The site on this Cof-type HAD-IIB family hydrolase from Mycoplasmatota posed a mixed chemical problem. A small, largely helical patch of leucine and phenylalanine lay among long charged and amide side chains, so a binder had to cover nonpolar surface while accommodating polar groups that are costly to strip of water.

Target sequence: MSKIFAFDLDGTLFMQANDMHPNTQIALRNAQKLGHHNLISTGRSLPNILVSLGENVNMFSYIVASNGSVLYNTTTKQISILGNVALDAFEILFDATLNHNYIMRIDTTQETTSYLNSSQPPQWLSKQNVMDINKFKVCDQQEFKRFALQNKDQIVQMALRGPKDEIYREFLKIQEKLGQKYEVKYTNEVYVDINAKDINKWSGVKYAANKLNISTSDVYCFGDSGNDIEMLKYAGIGVAMGNATQDAKGAADIIIGDNKSDAIATFINETI

Starting minibinder, 71 residues: PTALEVAFDKLIDIGFDGDEDGYRAQLLAIHDDPDFPPELRRLLKEAARASGPEMDAKANIFFNAYVAYMQ

The predicted pose of the binder on its target:
């Protein structure tokens, strides 16, 4: 009976940055050889995932990118948009960015770009231990708005990034304005993420399971943080990493070792 | 900001509003700028002659050419 093994990347499948444990790579290939399907389900954009994995993309049947918004078939190379974020959300986030010293990001199926409302990086940015802005294209205001307009049918995720002491208050304002039409999430204490309504990592995995004709009861989802809670709760088997947050551990059926160990490999080898 | 840059910003703002007739009018207003290169003017005219998704696609060709020209 074919199973699905679906993984978050950061803090789960990746030990650090973009590195997967060698034993996990072997275990995933063995599962695939036995007719099982490996999936990724991550907040990362599709272009970032493809660069990060390189040849290891061939170990996966589907990649769910941008918190459920994008489905990529690794065999056919087909990209499907499962949820779009329209320009009305852009306008509200952009207004917030202009009124504050925030950073705004848009993700399409093809690229990620950011807007910084000053010529210098904000002082609060150097105090944060999250993704370096130098890894993203940074635009001026006109370029950023043009990019959004040109790609309006391909925008799958938007985000604000700001200081910890302000961004939660901004999340509450954005949730009030957009929460009826969009998924609005507060992540890593520094982000407000916007996706289409009812789009999350689980909805993407469930969509892929349907394409594979595999029951959700045969789906194992692995995760470590708050945007993994739906996967961990609603999969047939939810597996939290040892390094997972308490809310992620609480949502899971099983807790295993941390992401820097071969705990995923051990679990897969005992299951297949 | 140059007059062309201001006209281009206006085009983008109208595009956000979804006003197809206003968008067409602004494409043609930019087209009439005497300092604008002939190739860019041709692309603007081609976009202005289209409608709906075809207008968007042709406008995107113009945007890409404009960005390349400004570099």
């Amino acid at each position: 009976m074919s199973k699905i093994f679906a993984f978050d990347l950061d803090g789960t499948l990746f030990m650090q940055a973009n590195d997967m444990h060698p034993n996990t790579q072997i275990a995933l290939r063995n599962a695939q050889k036995l007719g099982h399907h490996n999936l990724i389900s991550t907040g990362r954009s599709l272009p970032n995932i493809l660069v990060s994995l390189g040849e290891n993309v061939n170990m996966f049947s589907y990649i769910v990118a941008s918190n459920g918004s994008v489905l990529y078939n690794t065999t056919t190379k087909q990209i499907s948009i499962l949820g779009n974020v329209a320009l009305d959300a852009f306008e509200i986030l952009f207004d917030a960015t202009l009124n504050h010293n925030y950073i705004m990001r848009i993700d399409t199926t093809q690229e990620t770009t950011s807007y910084l409302n000053s010529s210098q990086p904000p002082q609060w940015l150097s105090k944060q231990n999250v993704m370096d802005i130098n890894k993203f294209k940074v635009c001026d205001q006109q370029e950023f708005k043009r990019f959004a307009l040109q790609n309006k049918d391909q925008i799958v995720q938007m985000a604000l990034r700001g200081p910890k002491d302000e961004i939660y208050r901004e999340f509450l304002k954005i949730q009030e304005k957009l929460g009826q039409k969009y998924e609005v999430k507060y992540t890593n204490e520094v982000y407000v993420d916007i996706n289409a309504k009812d789009i999350n990592k689980w909805s993407g995995v469930k969509y892929a399971a349907n394409k594979l004709n595999i029951s959700t009861s045969d789906v194992y989802c692995f995760g470590d943080s708050g945007n993994d809670i739906e996967m961990l709760k609603y999969a047939g088997i939810g597996v939290a990493m040892g390094n997972a947050t308490q809310d992620a551990k609480g949502a899971a059926d099983i807790i295993i070792g941390d992401n820097k160990s071969d705990a995923i490999a051990t679990f897969i080898n005992e299951t297949i | 900001p140059t007059a062309l840059e201001v006209a281009f910003d206006k085009l983008i703002d109208i595009g956000f509003d979804g006003d197809e007739d206003g968008y067409r009018a602004q494409l043609l207003a930019i087209h009439d700028d005497p300092d604008f290169p002939p190739e860019l003017r041709r692309l603007l005219k081609e976009a202005a002659r289209a409608s709906g998704p075809e207008m968007d696609a042709k406008a995107n060709i113009f945007f890409n050419a404009y960005v390349a020209y400004m570099q």

Binder helix 1 faced target Q142, K145, R146 and the patch formed by L87, F90 and L149, while helix 4 ran past target R146, L149, Q150 and K152. All structures and binding outcomes described here came from prediction, and none was measured. Each mutant was made from, and compared with, the best design so far, called the working design.

## Mutant 1: N64->I

Binder N64, on helix 4, hydrogen-bonded to target Q150. N64->I was predicted to reduce affinity and was set aside. The mutant could not be placed reliably on the target, possibly because isoleucine has no polar group to offer the glutamine.

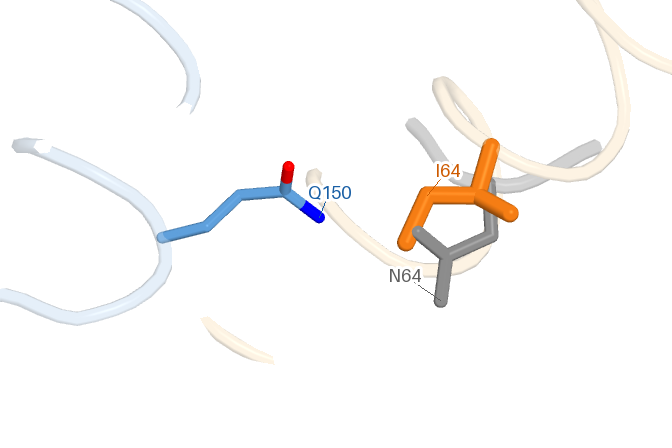
N64->I overlaid on the earlier pose beside target Q150, with the old side chain gray, the new one orange and the target residue blue. Only one of the repeated predictions is pictured each time, with dashes for its possible hydrogen bonds; the text follows the consensus of the predictions, so the two can differ.

## Mutant 2: N60->D

Binder N60, a turn earlier, rested against target Q150 and hydrogen-bonded to its backbone. With N60->D, modelled affinity slipped, and the binding geometry became uncertain. Aspartate keeps the shape of asparagine but cannot donate a hydrogen bond, which the target backbone may have required.

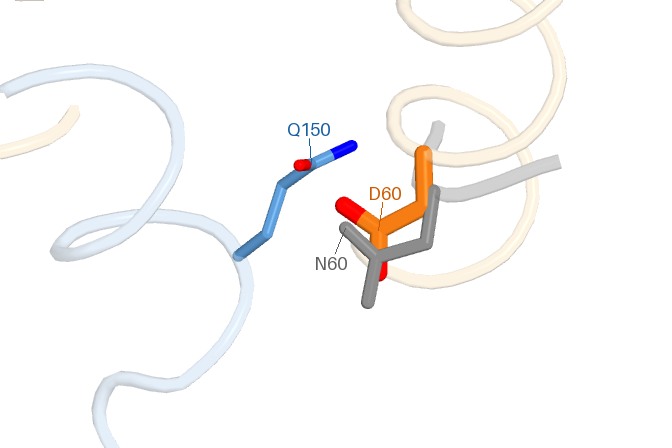
N60->D beside target Q150.

## Mutant 3: D9->H

Binder D9, on helix 1, formed a hydrogen bond with target Q142. The D9->H mutant was predicted to associate less readily than the working design. No dependable complex emerged, and the bulkier, mostly neutral ring was probably a poor substitute for a short carboxylate.

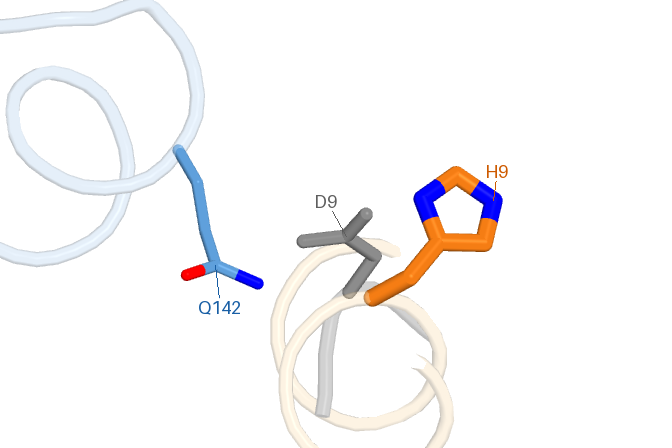
D9->H overlaid on the earlier pose, with target Q142.

## Mutant 4: I12->F

Binder I12 lay against target K145 and R146. According to the structural model, I12->F decreased binding. The mutant's placement was unresolved, but a rigid aromatic ring may have been too large for the space beside those long side chains.

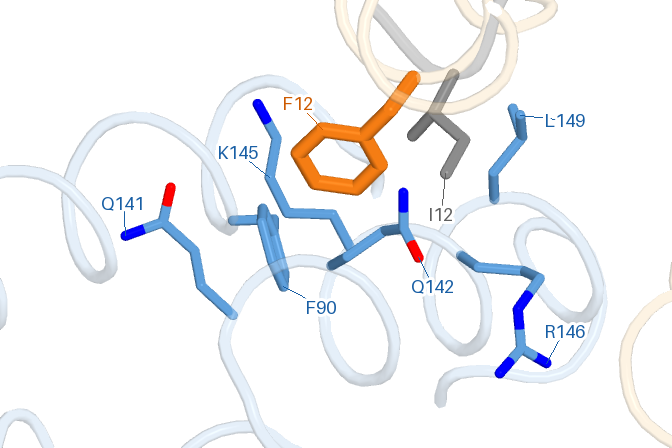
I12->F overlaid on the earlier pose, among target F90, Q141, Q142, K145, R146 and L149.

## Mutant 5: F16->L

Binder F16, late in helix 1, touched target L87, F90, E91, K145 and L149. F16->L was predicted to enhance affinity, and the mutant became the working design. Leucine kept those contacts except the one with E91. It probably fitted the nonpolar patch without pressing on the acid at its edge.

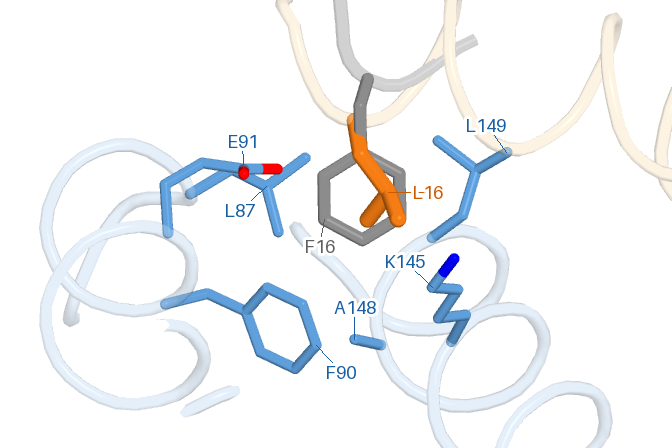
F16->L among target L87, F90, E91, K145, A148 and L149.

## Mutant 6: D17->K

Binder D17 held its negative charge close to that of target E91. With D17->K, computed affinity climbed, and the change was carried forward. The lysine made no lasting contact with the target, so relief of repulsion was a likelier explanation than a new salt bridge.

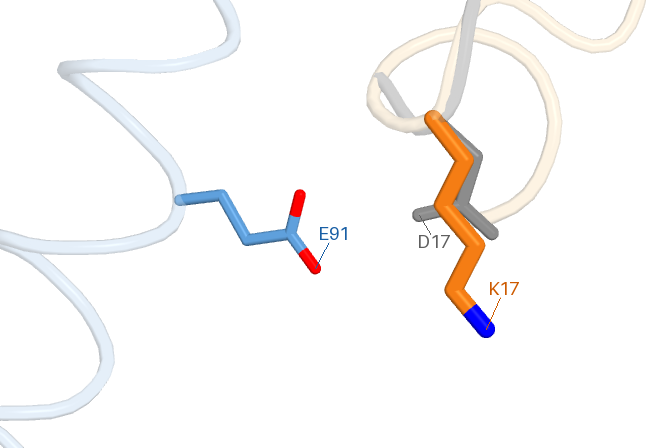
D17->K with target E91.

## Mutant 7: G15->T

Binder G15, within helix 1, only grazed target L87 and L149. The G15->T mutant was expected to associate far less readily than the working design, and it had no well-defined bound position. Glycine may have allowed a close approach that a branched side chain obstructed.

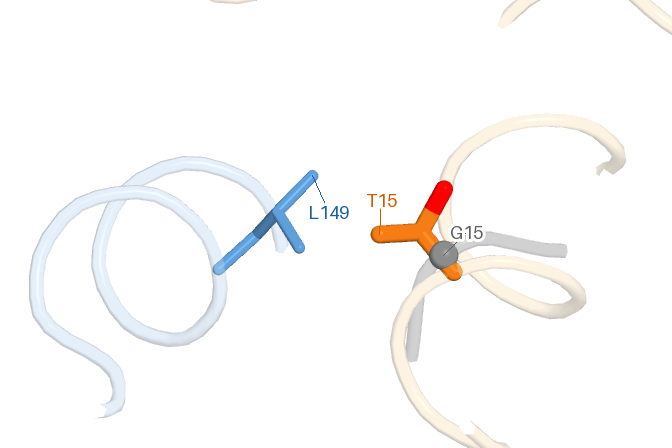
G15->T beside target L149.

## Mutant 8: N64->H

Binder N64 still made its hydrogen bond to target Q150. In the model, N64->H decreased binding sharply. Histidine only brushed Q150, and the bond was gone. Together with the isoleucine result, this suggested that the position needed the reach and geometry of asparagine's amide, and that polarity alone was insufficient.

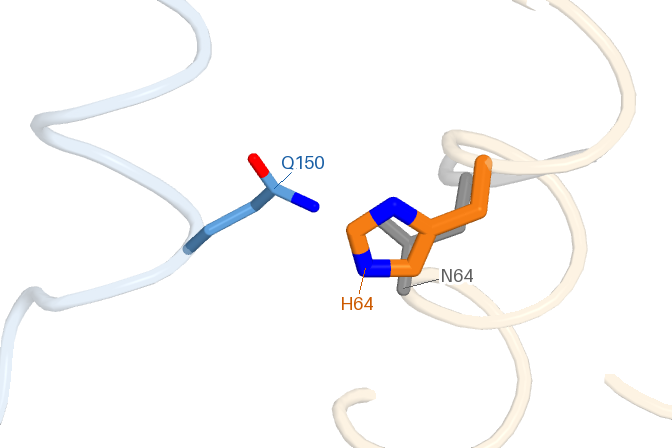
N64->H beside target Q150.

## Mutant 9: G15->Y

G15->Y put a large aromatic group where the binder's glycine had skimmed target L87 and L149. It was predicted to reduce affinity greatly, and no trustworthy arrangement of the chains resulted. Since threonine had fared similarly, lack of room seemed the likeliest cause.

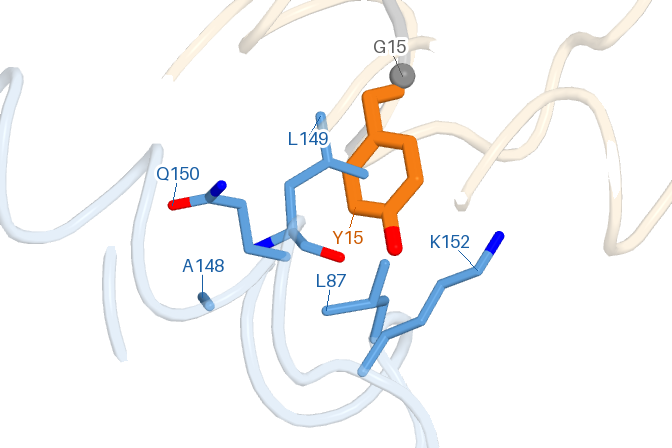
G15->Y overlaid on the earlier pose, with target L87, A148, L149, Q150 and K152.

## Mutant 10: D9->E

D9->E lengthened the binder acid that touched and hydrogen-bonded to target Q142. With this change, predicted affinity fell. Glutamate made only glancing contact with Q142, and binder I12 lost its contact with target L149. The charge was unchanged, so the extra methylene probably put the carboxylate out of position.

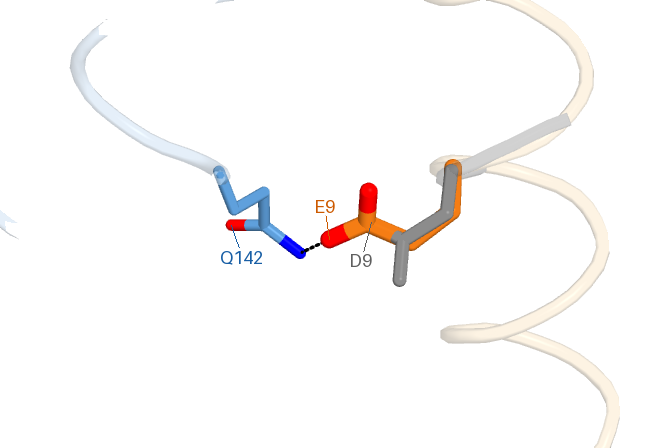
D9->E beside target Q142.

## Mutant 11: R49->D

Binder R49, on helix 3, had no persistent contact with the target. The R49->D mutant was predicted to associate more readily than the working design and replaced it. Aspartate made no stable contact either, so the contacts did not explain the gain. A longer-range attraction to the site's basic residues was one untested possibility.

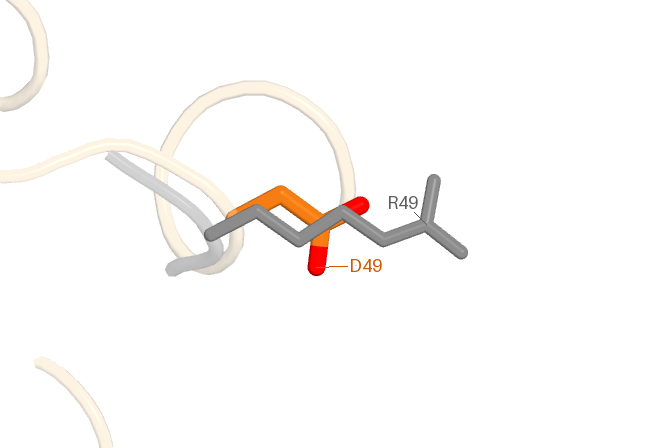
R49->D, with no target residue near enough to be drawn.

## Mutant 12: L16->W

Binder L16 now nestled among target L87, F90, K145, A148 and L149. According to the model, L16->W decreased binding severely. The complex could not be predicted with confidence, but the result fitted a size limit, as tryptophan is larger still than the original phenylalanine.

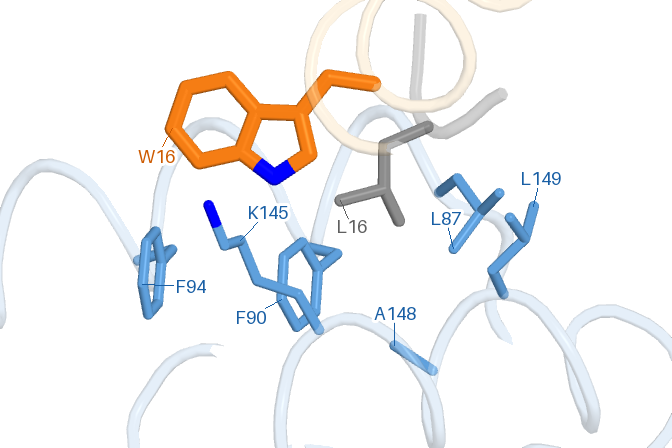
L16->W overlaid on the earlier pose, among target L87, F90, F94, K145, A148 and L149.

## Mutant 13: D9->P

D9->P replaced the binder aspartate that leaned on and hydrogen-bonded to target Q142. It was predicted to reduce affinity by a wide margin, and the binder's position was left in doubt. Proline lacks both the carboxylate and a backbone NH, so it may have distorted helix 1 as well as removing the bond.

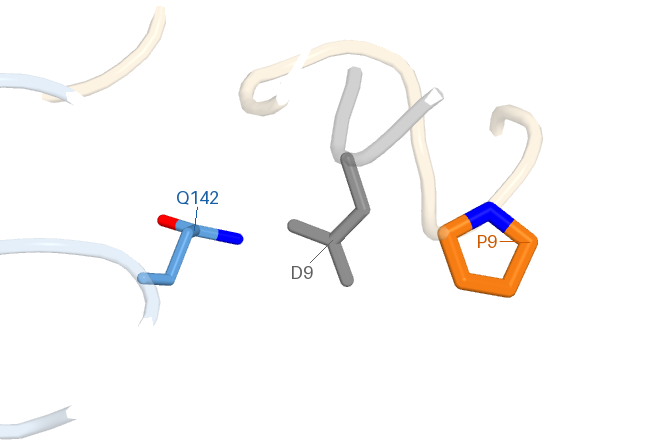
D9->P overlaid on the earlier pose, with target Q142.

## Mutant 14: A50->L

Binder A50 sat in a loop and made no regular contact with the target. With A50->L, computed affinity was roughly preserved, and the working design kept its alanine. Leucine did not engage the target either, which probably explained why the added bulk mattered so little.

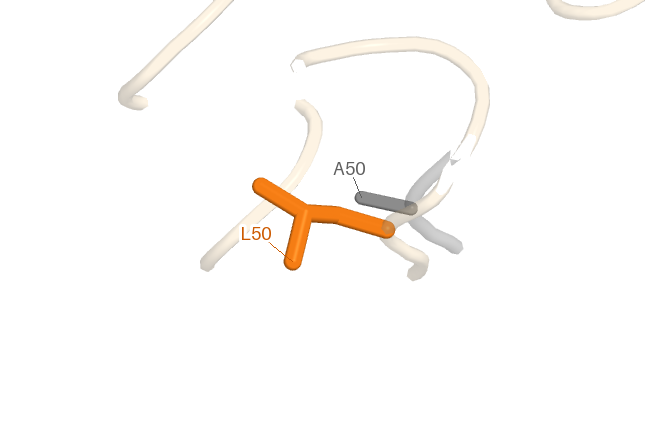
A50->L, with no target residue near enough to be drawn.

## Mutant 15: L16->F

L16->F restored the starting residue where the binder's leucine met target L87, F90, K145, A148 and L149. The mutant was predicted to associate far less readily than the working design. Phenylalanine again reached E91, and it lacked the A148 contact. The preference for leucine therefore held with binder K17 and D49 present, plausibly because the ring fitted the patch less well.

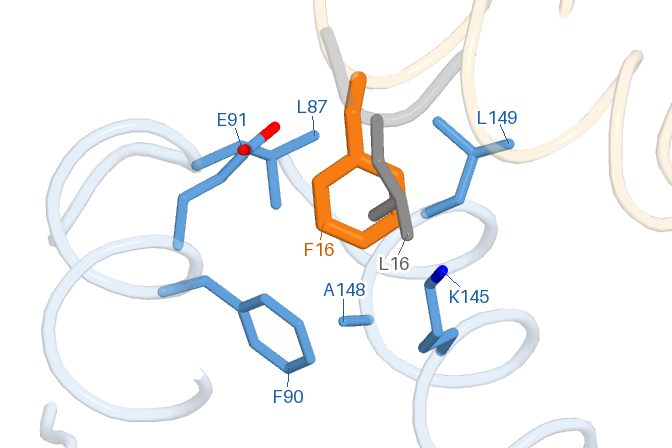
L16->F among target L87, F90, E91, K145, A148 and L149.

## Mutant 16: L16->D

L16->D introduced a charge where the binder's leucine contacted target L87, F90, K145, A148 and L149. Modelled binding decreased steeply, with no reliable bound structure. Burying a short carboxylate against mostly nonpolar surface probably cost more than the nearby target K145 could repay.

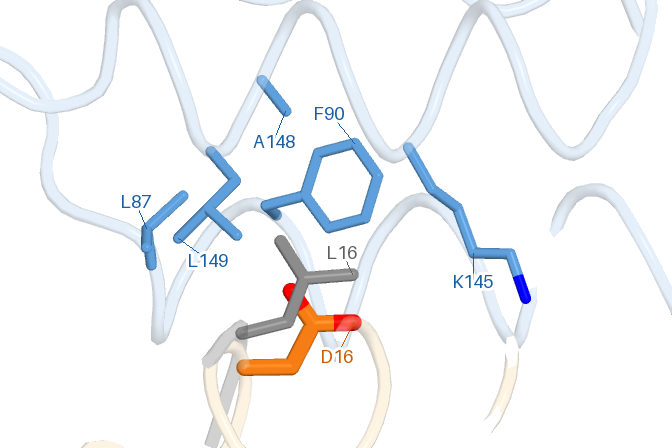
L16->D overlaid on the earlier pose, among target L87, F90, K145, A148 and L149.

## Mutant 17: D13->W

Binder D13, on helix 1, formed a salt bridge with target K145. D13->W was predicted to reduce affinity greatly. Tryptophan lay against target F94 and K145, while binder D9 gave up its hydrogen bond to target Q142 for a salt bridge with K145, and binder I12 gained contact with Q142. These new contacts apparently could not compensate for the original polar pairings.

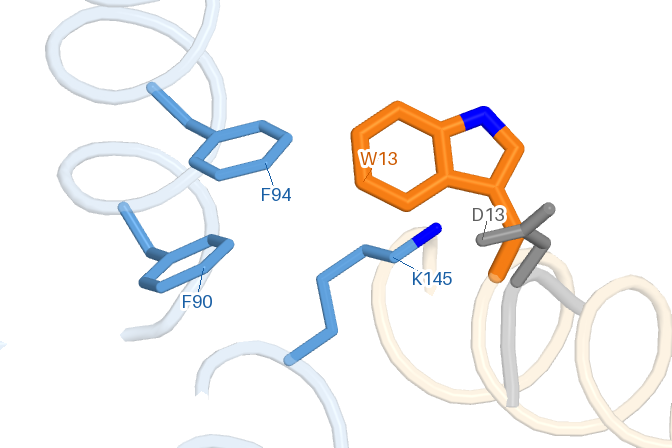
D13->W with target F90, F94 and K145.

## The final design and the site's preferences

The best design of the series carried F16->L, D17->K and R49->D. It was predicted to bind far better than the start, with a confidently modelled interface.

Final sequence: PTALEVAFDKLIDIGLKGDEDGYRAQLLAIHDDPDFPPELRRLLKEAADASGPEMDAKANIFFNAYVAYMQ

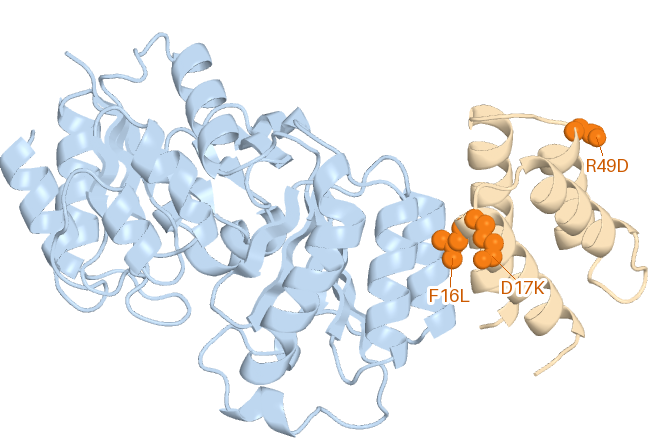
The whole final complex, with the target pale blue, the binder pale orange and the side chains that differ from the start as orange spheres.

On binder helix 1, the predictions favored a medium-sized aliphatic residue at position 16, against target L87, F90, A148 and L149, where leucine outranked both aromatics and aspartate. They also preferred isoleucine to phenylalanine at 12, and glycine to either replacement at 15. The favored polar contacts came from short acids, with binder D9 bonded to target Q142 and binder D13 paired with target K145. At binder position 17, near target E91, lysine was preferred to an acid.

On helix 4, they favored asparagines at 60 and 64, both hydrogen-bonded to target Q150. Binder F8, F63 and V67 supplied nonpolar contact around target R146, and binder D56 formed a salt bridge with target K152, although none of these positions was varied. Away from the interface, aspartate was favored at binder position 49 for reasons that remained unclear.

The predictions argued against adding bulk at binder positions 12, 13, 15 and 16, burying an acid in the nonpolar patch, placing one beside target E91, or putting proline at 9. Overall, they favored compact nonpolar side chains over the patch, bordered by polar groups whose length and hydrogen-bonding role closely matched their target partners.